# Fitting a minibinder to a transposase zinc-finger domain

A phenylalanine stands out from one helix of the target, offering an aromatic surface among neighbouring leucines. The target is the transposase IS204/IS1001/IS1096/IS1165 zinc-finger domain-containing protein from Aurantimonadaceae, possibly just one domain of it. All structures and outcomes here were computed, and none was checked by experiment.

Target sequence: MPSAISLSSLIPAGLSVERFEVVDRVLFVTASARTPEAACPSCGRPSRRRHSRYVRNVSDLPSAGRYVRLLLITRRFRCDITSCRRKIFAERFGDEVVAQRARRTGRMECIVHHLGLALGGRPAACFAQRLMMPVSNDTLLRVVRMAVGSSGRSAKNCMVVSRWPVQQHHSVRERVAIHPPHGI

Starting binder, 65 residues: PPPYTFRDLLAIRRGERGQVRRPIAEAPAPTTPADLIFLVELLALGLIDPDDLIRQVLAFRRRRR

Computed backbone of the complex, before any changes:
């Protein structure tokens, strides 16, 4: 069984793994933001005053031959800034990780968009399902139609994937010297 | 059978395969759907980019026609 620390390397950046469970072909990963605070989306001021929390079920790219479902713990905070009109807000993770109300991670959305642009809606839906990215035909067709003029923004989500540990990226490409481990 | 374990993916991420090349050169030539899923997992690790994946999907589709 993989450790929670190992799994944090396999999910979107900025999330900490609290626990995981394998059920059949699905890896459920319970994750949360690493910081004790969140910035108010209206005024930008940080808050540590928790109001409530809920869990978002978010699909992510497959790992080790399993479907991945992020059970993303999402906290709500109070904004006590008297000049701010917002009273309660949910923390945001950034669109590159997961957009507000999204059911898929930004990196999964990026791949779905690239498949749609390359293959067209129906063949892309077929391949997404074969690639363990369970996206309905209607969803994929809608995504493709909306993205035709804005595929460059999907590239930013793919850059989030490519921004996964810079050291790993460099290690693969150019500077990995295989050293015998001496006590490590 | 799963194509790779989590341990395998982490070893690839740490560069223990001893490869210093462009990410696409590390991906196996896909002959089965499982090979394509492996490429998606490499993409999630940042070892290939979306254009690399799409190129391989198009090549795979061409063979299966």

That phenylalanine, target F127, met the binder's third and fourth helices. The third also reached the target's L61–G65 loop, while the first lay against the target's N-terminal region. Each trial made replacements in the incumbent, the best design so far, and was judged against it.

## Trial 1

I37L altered a third-helix residue that touched target P62, L131 and M132. The replacement was predicted to be harmless but no improvement, so the incumbent stayed. Leucine kept L131 and M132 but left P62, and binder E41 lost P62 and its hydrogen bond to the G65 backbone. Either greasy shape apparently served here.

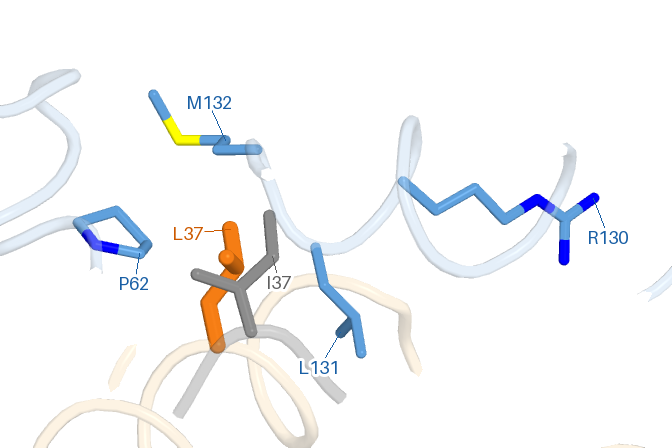
I37L near target P62, L131 and M132, with the old side chain gray, the new one orange and target residues blue. Each close-up shows one of several predicted models, with close polar atoms joined by dashes; only those that persist from model to model count as bonds in the text.

## Trial 2

Binder F60, in the fourth helix, rested on target F127 and was changed by F60Y. By the model, the variant was more likely to bind, and it became the incumbent. Tyrosine kept the aromatic contact in a shifted pose. Its hydroxyl may suit a partly exposed position, though no new hydrogen bond appeared.

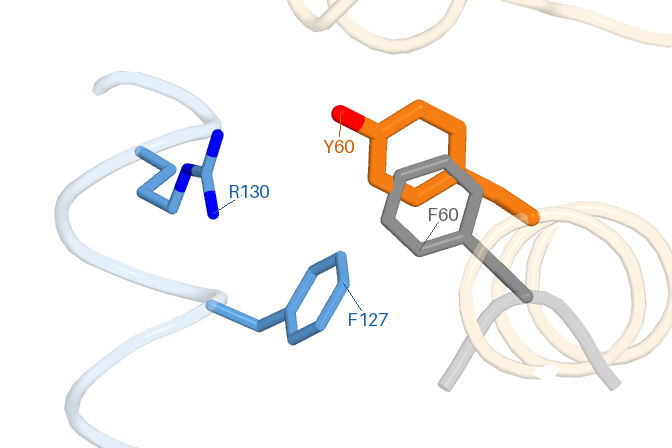
F60Y beside target F127 and R130.

## Trial 3

I37L+I54Y changed the binder's contact with target L131 and M132, along with a fourth-helix residue lying on H114 and L115. The pair was predicted to be very harmful and was dropped. No reliable complex emerged. Since I37L had been tolerated earlier, the bulky tyrosine was the likelier culprit, perhaps crowding the target helix.

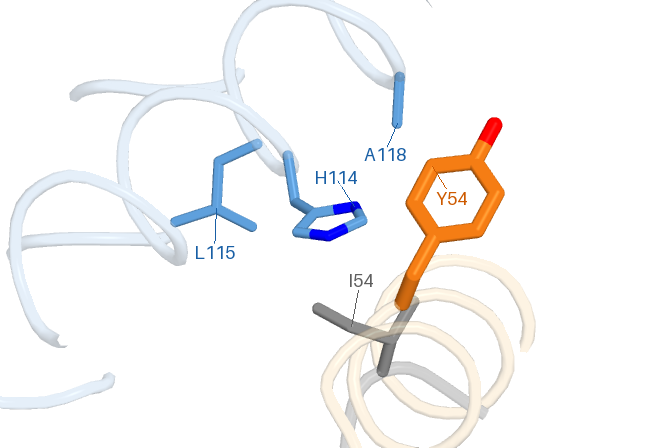
I54Y beside target H114, L115 and A118.

## Trial 4

G18E added an acidic side chain in the binder's second helix, where glycine had no lasting target contact. The model judged binding less likely, and glycine stayed. The glutamate found no partner, yet the binder docked differently. Contacts did not explain the loss; the fold may have needed glycine's backbone freedom.

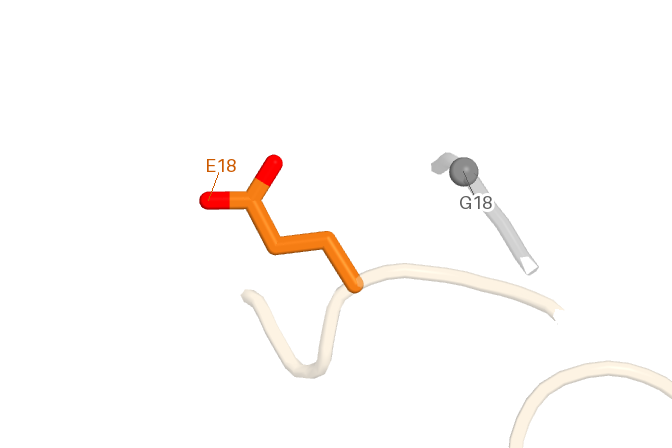
G18E with the old binder laid onto the new pose, and no target residue near enough to draw.

## Trial 5

D51E lengthened a fourth-helix acid that grazed target H114. The predicted chance of binding hardly moved, leaving the incumbent in place. Glutamate grazed the same histidine, so the extra reach seemed to offer little when the charge was unchanged.

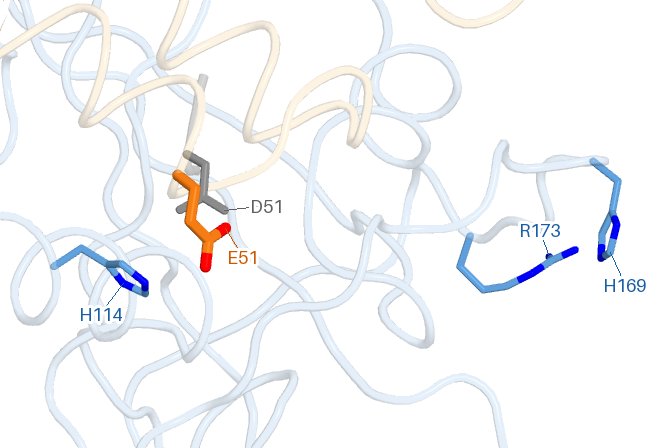
D51E near target H114, H169 and R173.

## Trial 6

F6E+D49E replaced a first-helix ring nestled among target M1, P2, L7, L27, S63 and A64, and a loop aspartate that brushed H169. The prediction was harmful, and the pair was set aside. Neither glutamate held a contact, and the binder took a different pose. Exchanging a well-packed ring for a charge was the more plausible cost.

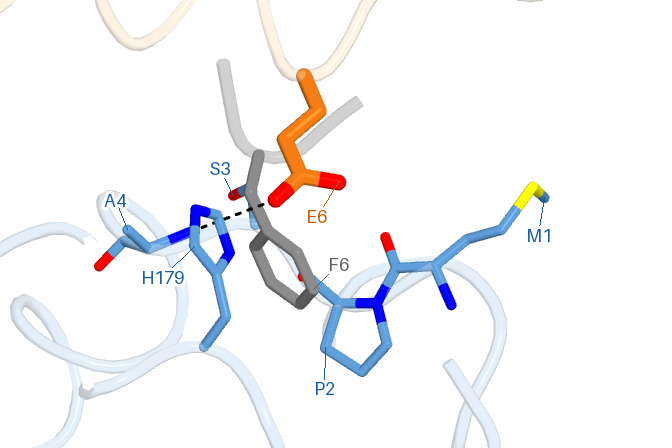
F6E near target M1, P2 and H179, with the old binder laid onto the new pose.

## Trial 7

In Q19E+L45I, the binder's second-helix glutamine had no stable partner, and its third-helix leucine only skimmed target L10. This variant was much less likely to bind, by the model, and was discarded. I45 reached target S9, but binder F6 lost S63, binder L10 lost target L10, and binder R13 lost its hydrogen bond to the S9 backbone. Isoleucine's branching near the backbone may have displaced the first helix, although E19, still without contacts, could have contributed.

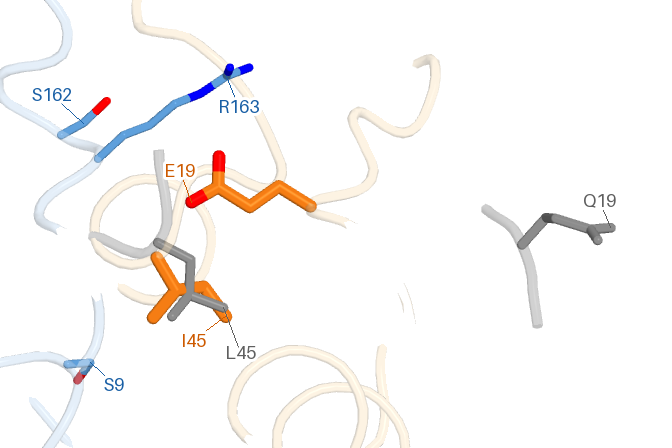
L45I and Q19E near target S9, S162 and R163, with the old binder laid onto the new pose.

## Trial 8

R21D+L36K reversed a second-helix charge with no regular target contact and replaced a third-helix leucine resting on target L131. The model found the pair strongly harmful, so the incumbent held. The binder could not be placed with confidence. Lysine probably suited the greasy patch poorly, especially near positive target R130, but the charge reversal was not tested separately.

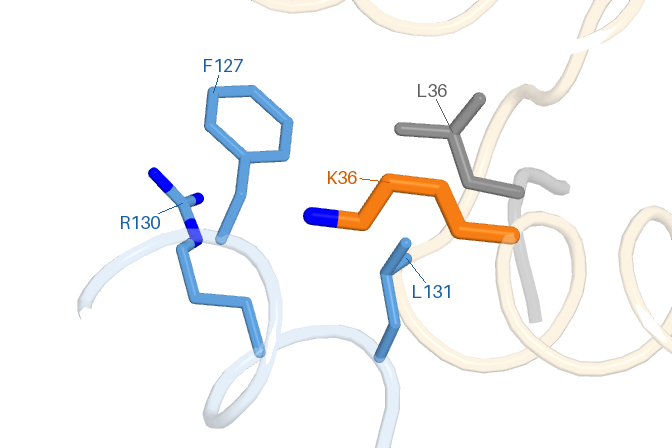
L36K near target F127, R130 and L131, with the variant laid onto the earlier design's pose.

## Trial 9

E41L+I54S changed two binder contacts. E41 lay against target P62 and S63 and hydrogen-bonded to the backbone of A64 and G65, while I54 covered H114 and L115. Binding became far less likely in the model, and neither replacement was kept. There was no dependable pose. Leucine's side chain cannot accept hydrogen bonds and serine offers little nonpolar surface, so either could have been responsible.

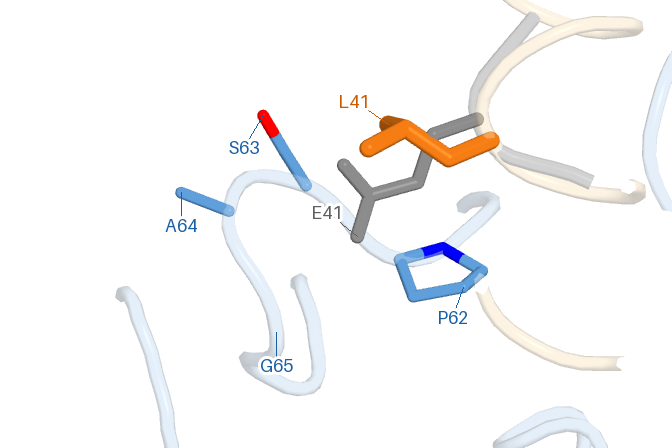
E41L at target P62 through G65, with the variant laid onto the earlier design's pose.

## Trial 10

V57I added a single carbon to a fourth-helix residue touching target L115 and F127. It was predicted to be very harmful, and valine remained. The model settled on no convincing complex, which left the cause unclear. In this incumbent, the surrounding side chains may have left little room.

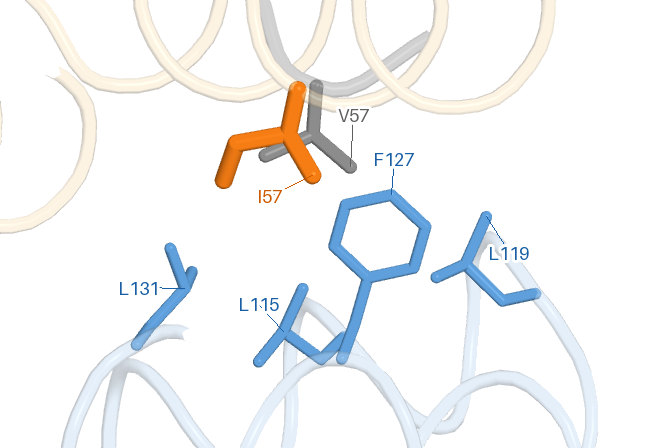
V57I among target L115, L119, F127 and L131, with the variant laid onto the earlier design's pose.

## Trial 11

Q19S+E41Y replaced the binder's unengaged glutamine and the glutamate that gripped the target's P62–G65 loop. By the model, the result was far less likely to bind, and it was rejected. Docking was again uncertain. Tyrosine probably could not mimic a carboxylate against the loop backbone, a reading that also fitted E41L, though both came with another replacement.

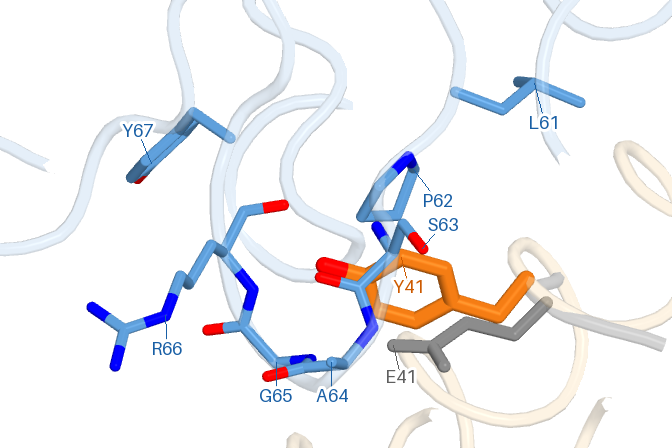
E41Y beside target L61 through Y67, with the variant laid onto the earlier design's pose.

## Trial 12

I12S put a small polar residue in the binder's first helix, where isoleucine had no persistent target contact. A large predicted harm ruled it out. Serine made no contact either, but the pose changed. The interface offered no direct explanation; isoleucine may have helped hold the binder's helices together.

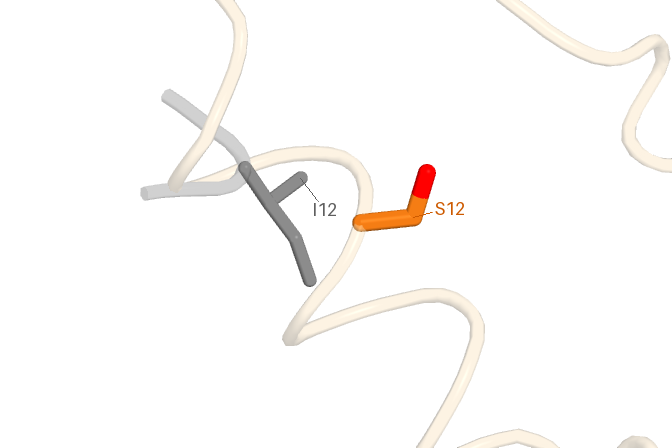
I12S with the old binder laid onto the new pose, and no target residue close enough to show.

## Trial 13

P33I+I54V replaced a proline that grazed target R130 from the start of the third helix, and trimmed the isoleucine on H114 and L115. The pair was predicted to be helpful and became the incumbent. I33 lay against R130 and L131, while V54 retained H114. Binder I24, V40 and L47 gained target R173, M133 and V172 respectively, and binder R64 moved away from the like-charged R130. Wider nonpolar coverage and less repulsion may have helped, but neither replacement could be credited alone.

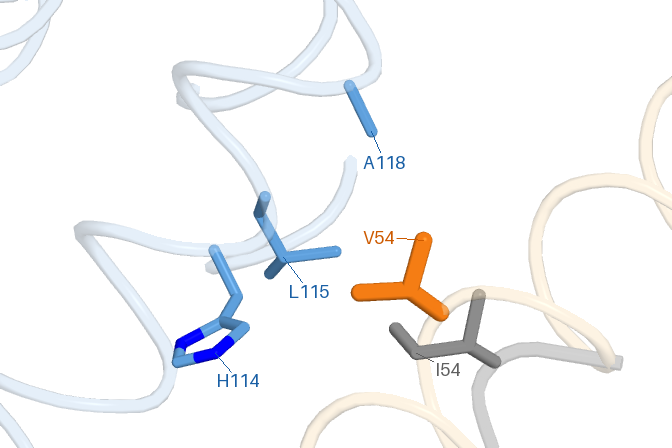
I54V beside target H114, L115 and A118.

## Trial 14

L43I+D49E reshaped a third-helix leucine touching target L61 and I111 and lengthened the loop aspartate, which now had no steady partner. The model rated binding more likely, and both were carried forward. I43 kept I111, E49 brushed S162, and binder L53 gained L131. Binder Y4, R13 and I24 lost P181, S9 and R173 respectively. This mixed exchange did not clearly explain the gain, though the central helices may have seated better.

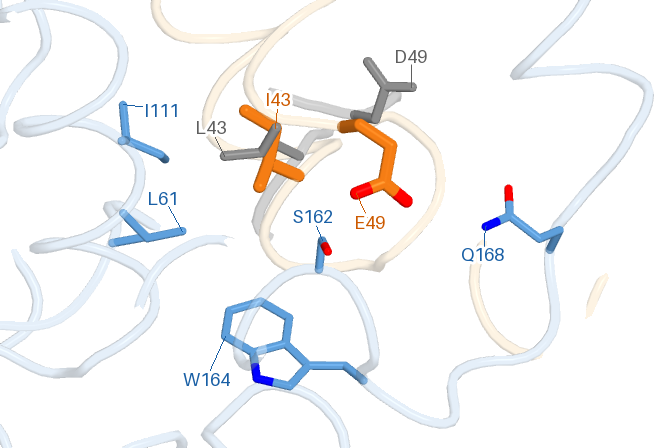
L43I and D49E near target L61, I111 and S162.

## Trial 15

I37L+V57I revisited binder position 37, on target L131 and M132, and position 57, on L115 and F127. Together they were predicted to be harmful, and the incumbent stood. L37 kept its partners, I57 held only F127, and binder P50 gained C110. However, binder I33, L36 and V40 all lost L131, suggesting that the shift had loosened the hydrophobic centre.

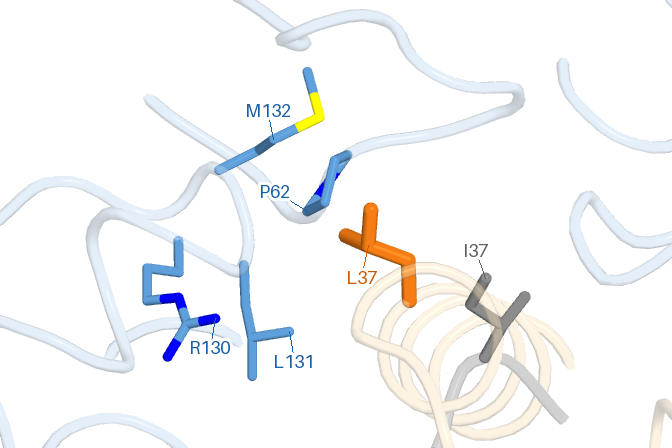
I37L near target P62, L131 and M132, with the old binder laid onto the new pose.

## Trial 16

L36G+V57I removed the binder side chain spanning target F127 and L131 and enlarged the valine on L115 and F127. The model made this variant much less likely to bind, so it was abandoned. G36 scarcely reached L131, binder I33 and L53 lost that residue, and I57 touched only F127. Glycine probably left a gap and weakened the helix, consistent with position 36 needing nonpolar bulk.

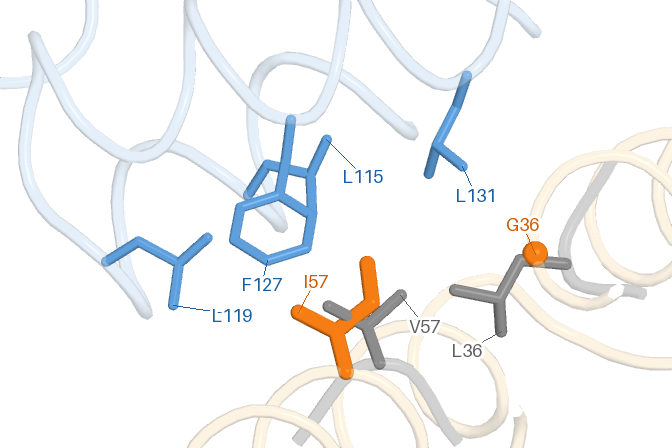
V57I and L36G near target L115, L119, F127 and L131.

## Trial 17

A27E+L58F changed a binder loop alanine with no lasting contact and a fourth-helix leucine that skimmed target A118 and L119. The predicted effect was harmful, and neither was retained. E27 stayed unengaged, while F58 pressed onto both target residues. Binder V54 and V57 lost L115, and binder R21 approached the like-charged R163. The ring may have gained local contact at the expense of the overall fit.

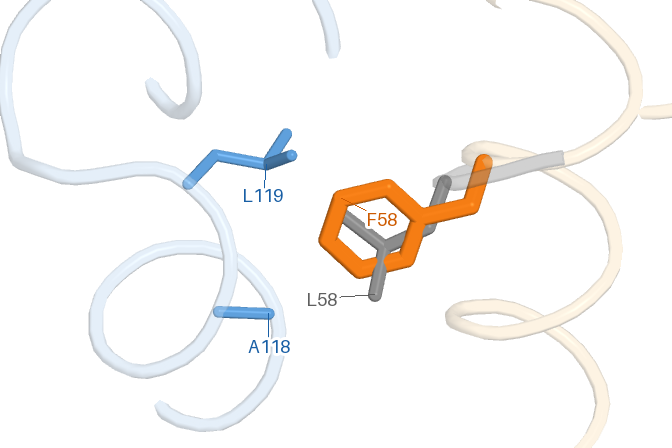
L58F beside target A118 and L119.

## Trial 18

P23I+V57I replaced a second-helix proline with no stable target contact and the valine on target L115 and F127. This design was more likely to bind, by the model, and took over as incumbent. I23 made no steady contact, I57 held F127, and binder V54 lost L115. Binder L9 and I12 gained target P180 and I178, although binder R17 neared the positive R163. Removing proline may have repositioned the early helices. V57I had been in losing variants three times, so its effect probably depended on the rest of the binder.

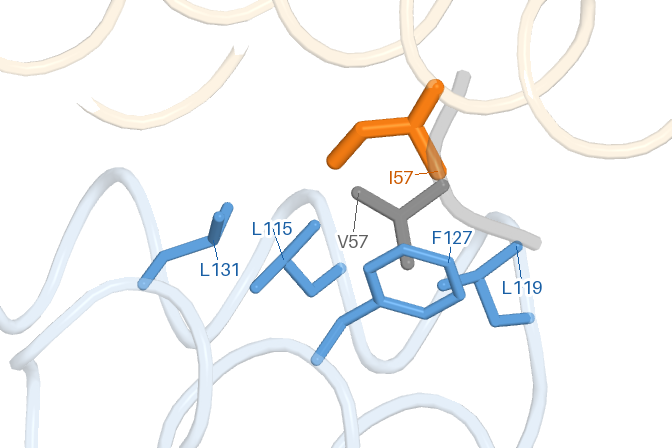
V57I near target L115, L119, F127 and L131, with the old binder laid onto the new pose.

## The resulting design

The overall best carried P23I+P33I+L43I+D49E+I54V+V57I+F60Y. The model placed it confidently and judged it far more likely to bind than the start.

Final sequence: PPPYTFRDLLAIRRGERGQVRRIIAEAPAPTTIADLIFLVELIALGLIEPDDLVRQILAYRRRRR

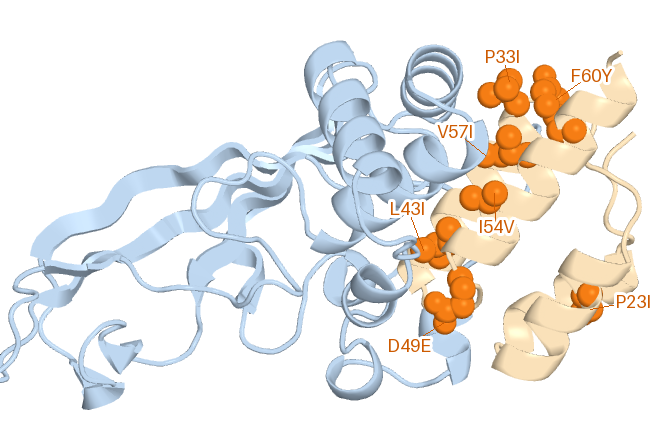
The final complex, with the target pale blue, the binder pale orange and the changed side chains as orange spheres.

## What this target wants

The predictions favored nonpolar coverage of target F127, L131 and their neighbours. Binder I33, L36, I37 and V40 supplied aliphatic chains, with I57 and the aromatic Y60 on F127. Binder I43 covered L61 and I111, and the compact V54 met H114. Binder L9, I12, F38, L42 and L45 formed a further hydrophobic patch against target I178–P181.

The favored polar anchor was binder E41, bonded to the backbone of target A64 and G65. Binder A44 made a backbone hydrogen bond with R107, while the acids E49 and D51 bonded to S162 and H114.

The predictions disfavored variants with lysine or glycine at binder position 36, leucine or tyrosine at 41, tyrosine or serine at 54, glutamate at 6, isoleucine at 45 or phenylalanine at 58, though each came with a second replacement. They also favored keeping binder I12 and G18, whose single replacements were harmful even when neither had a steady hold on the target.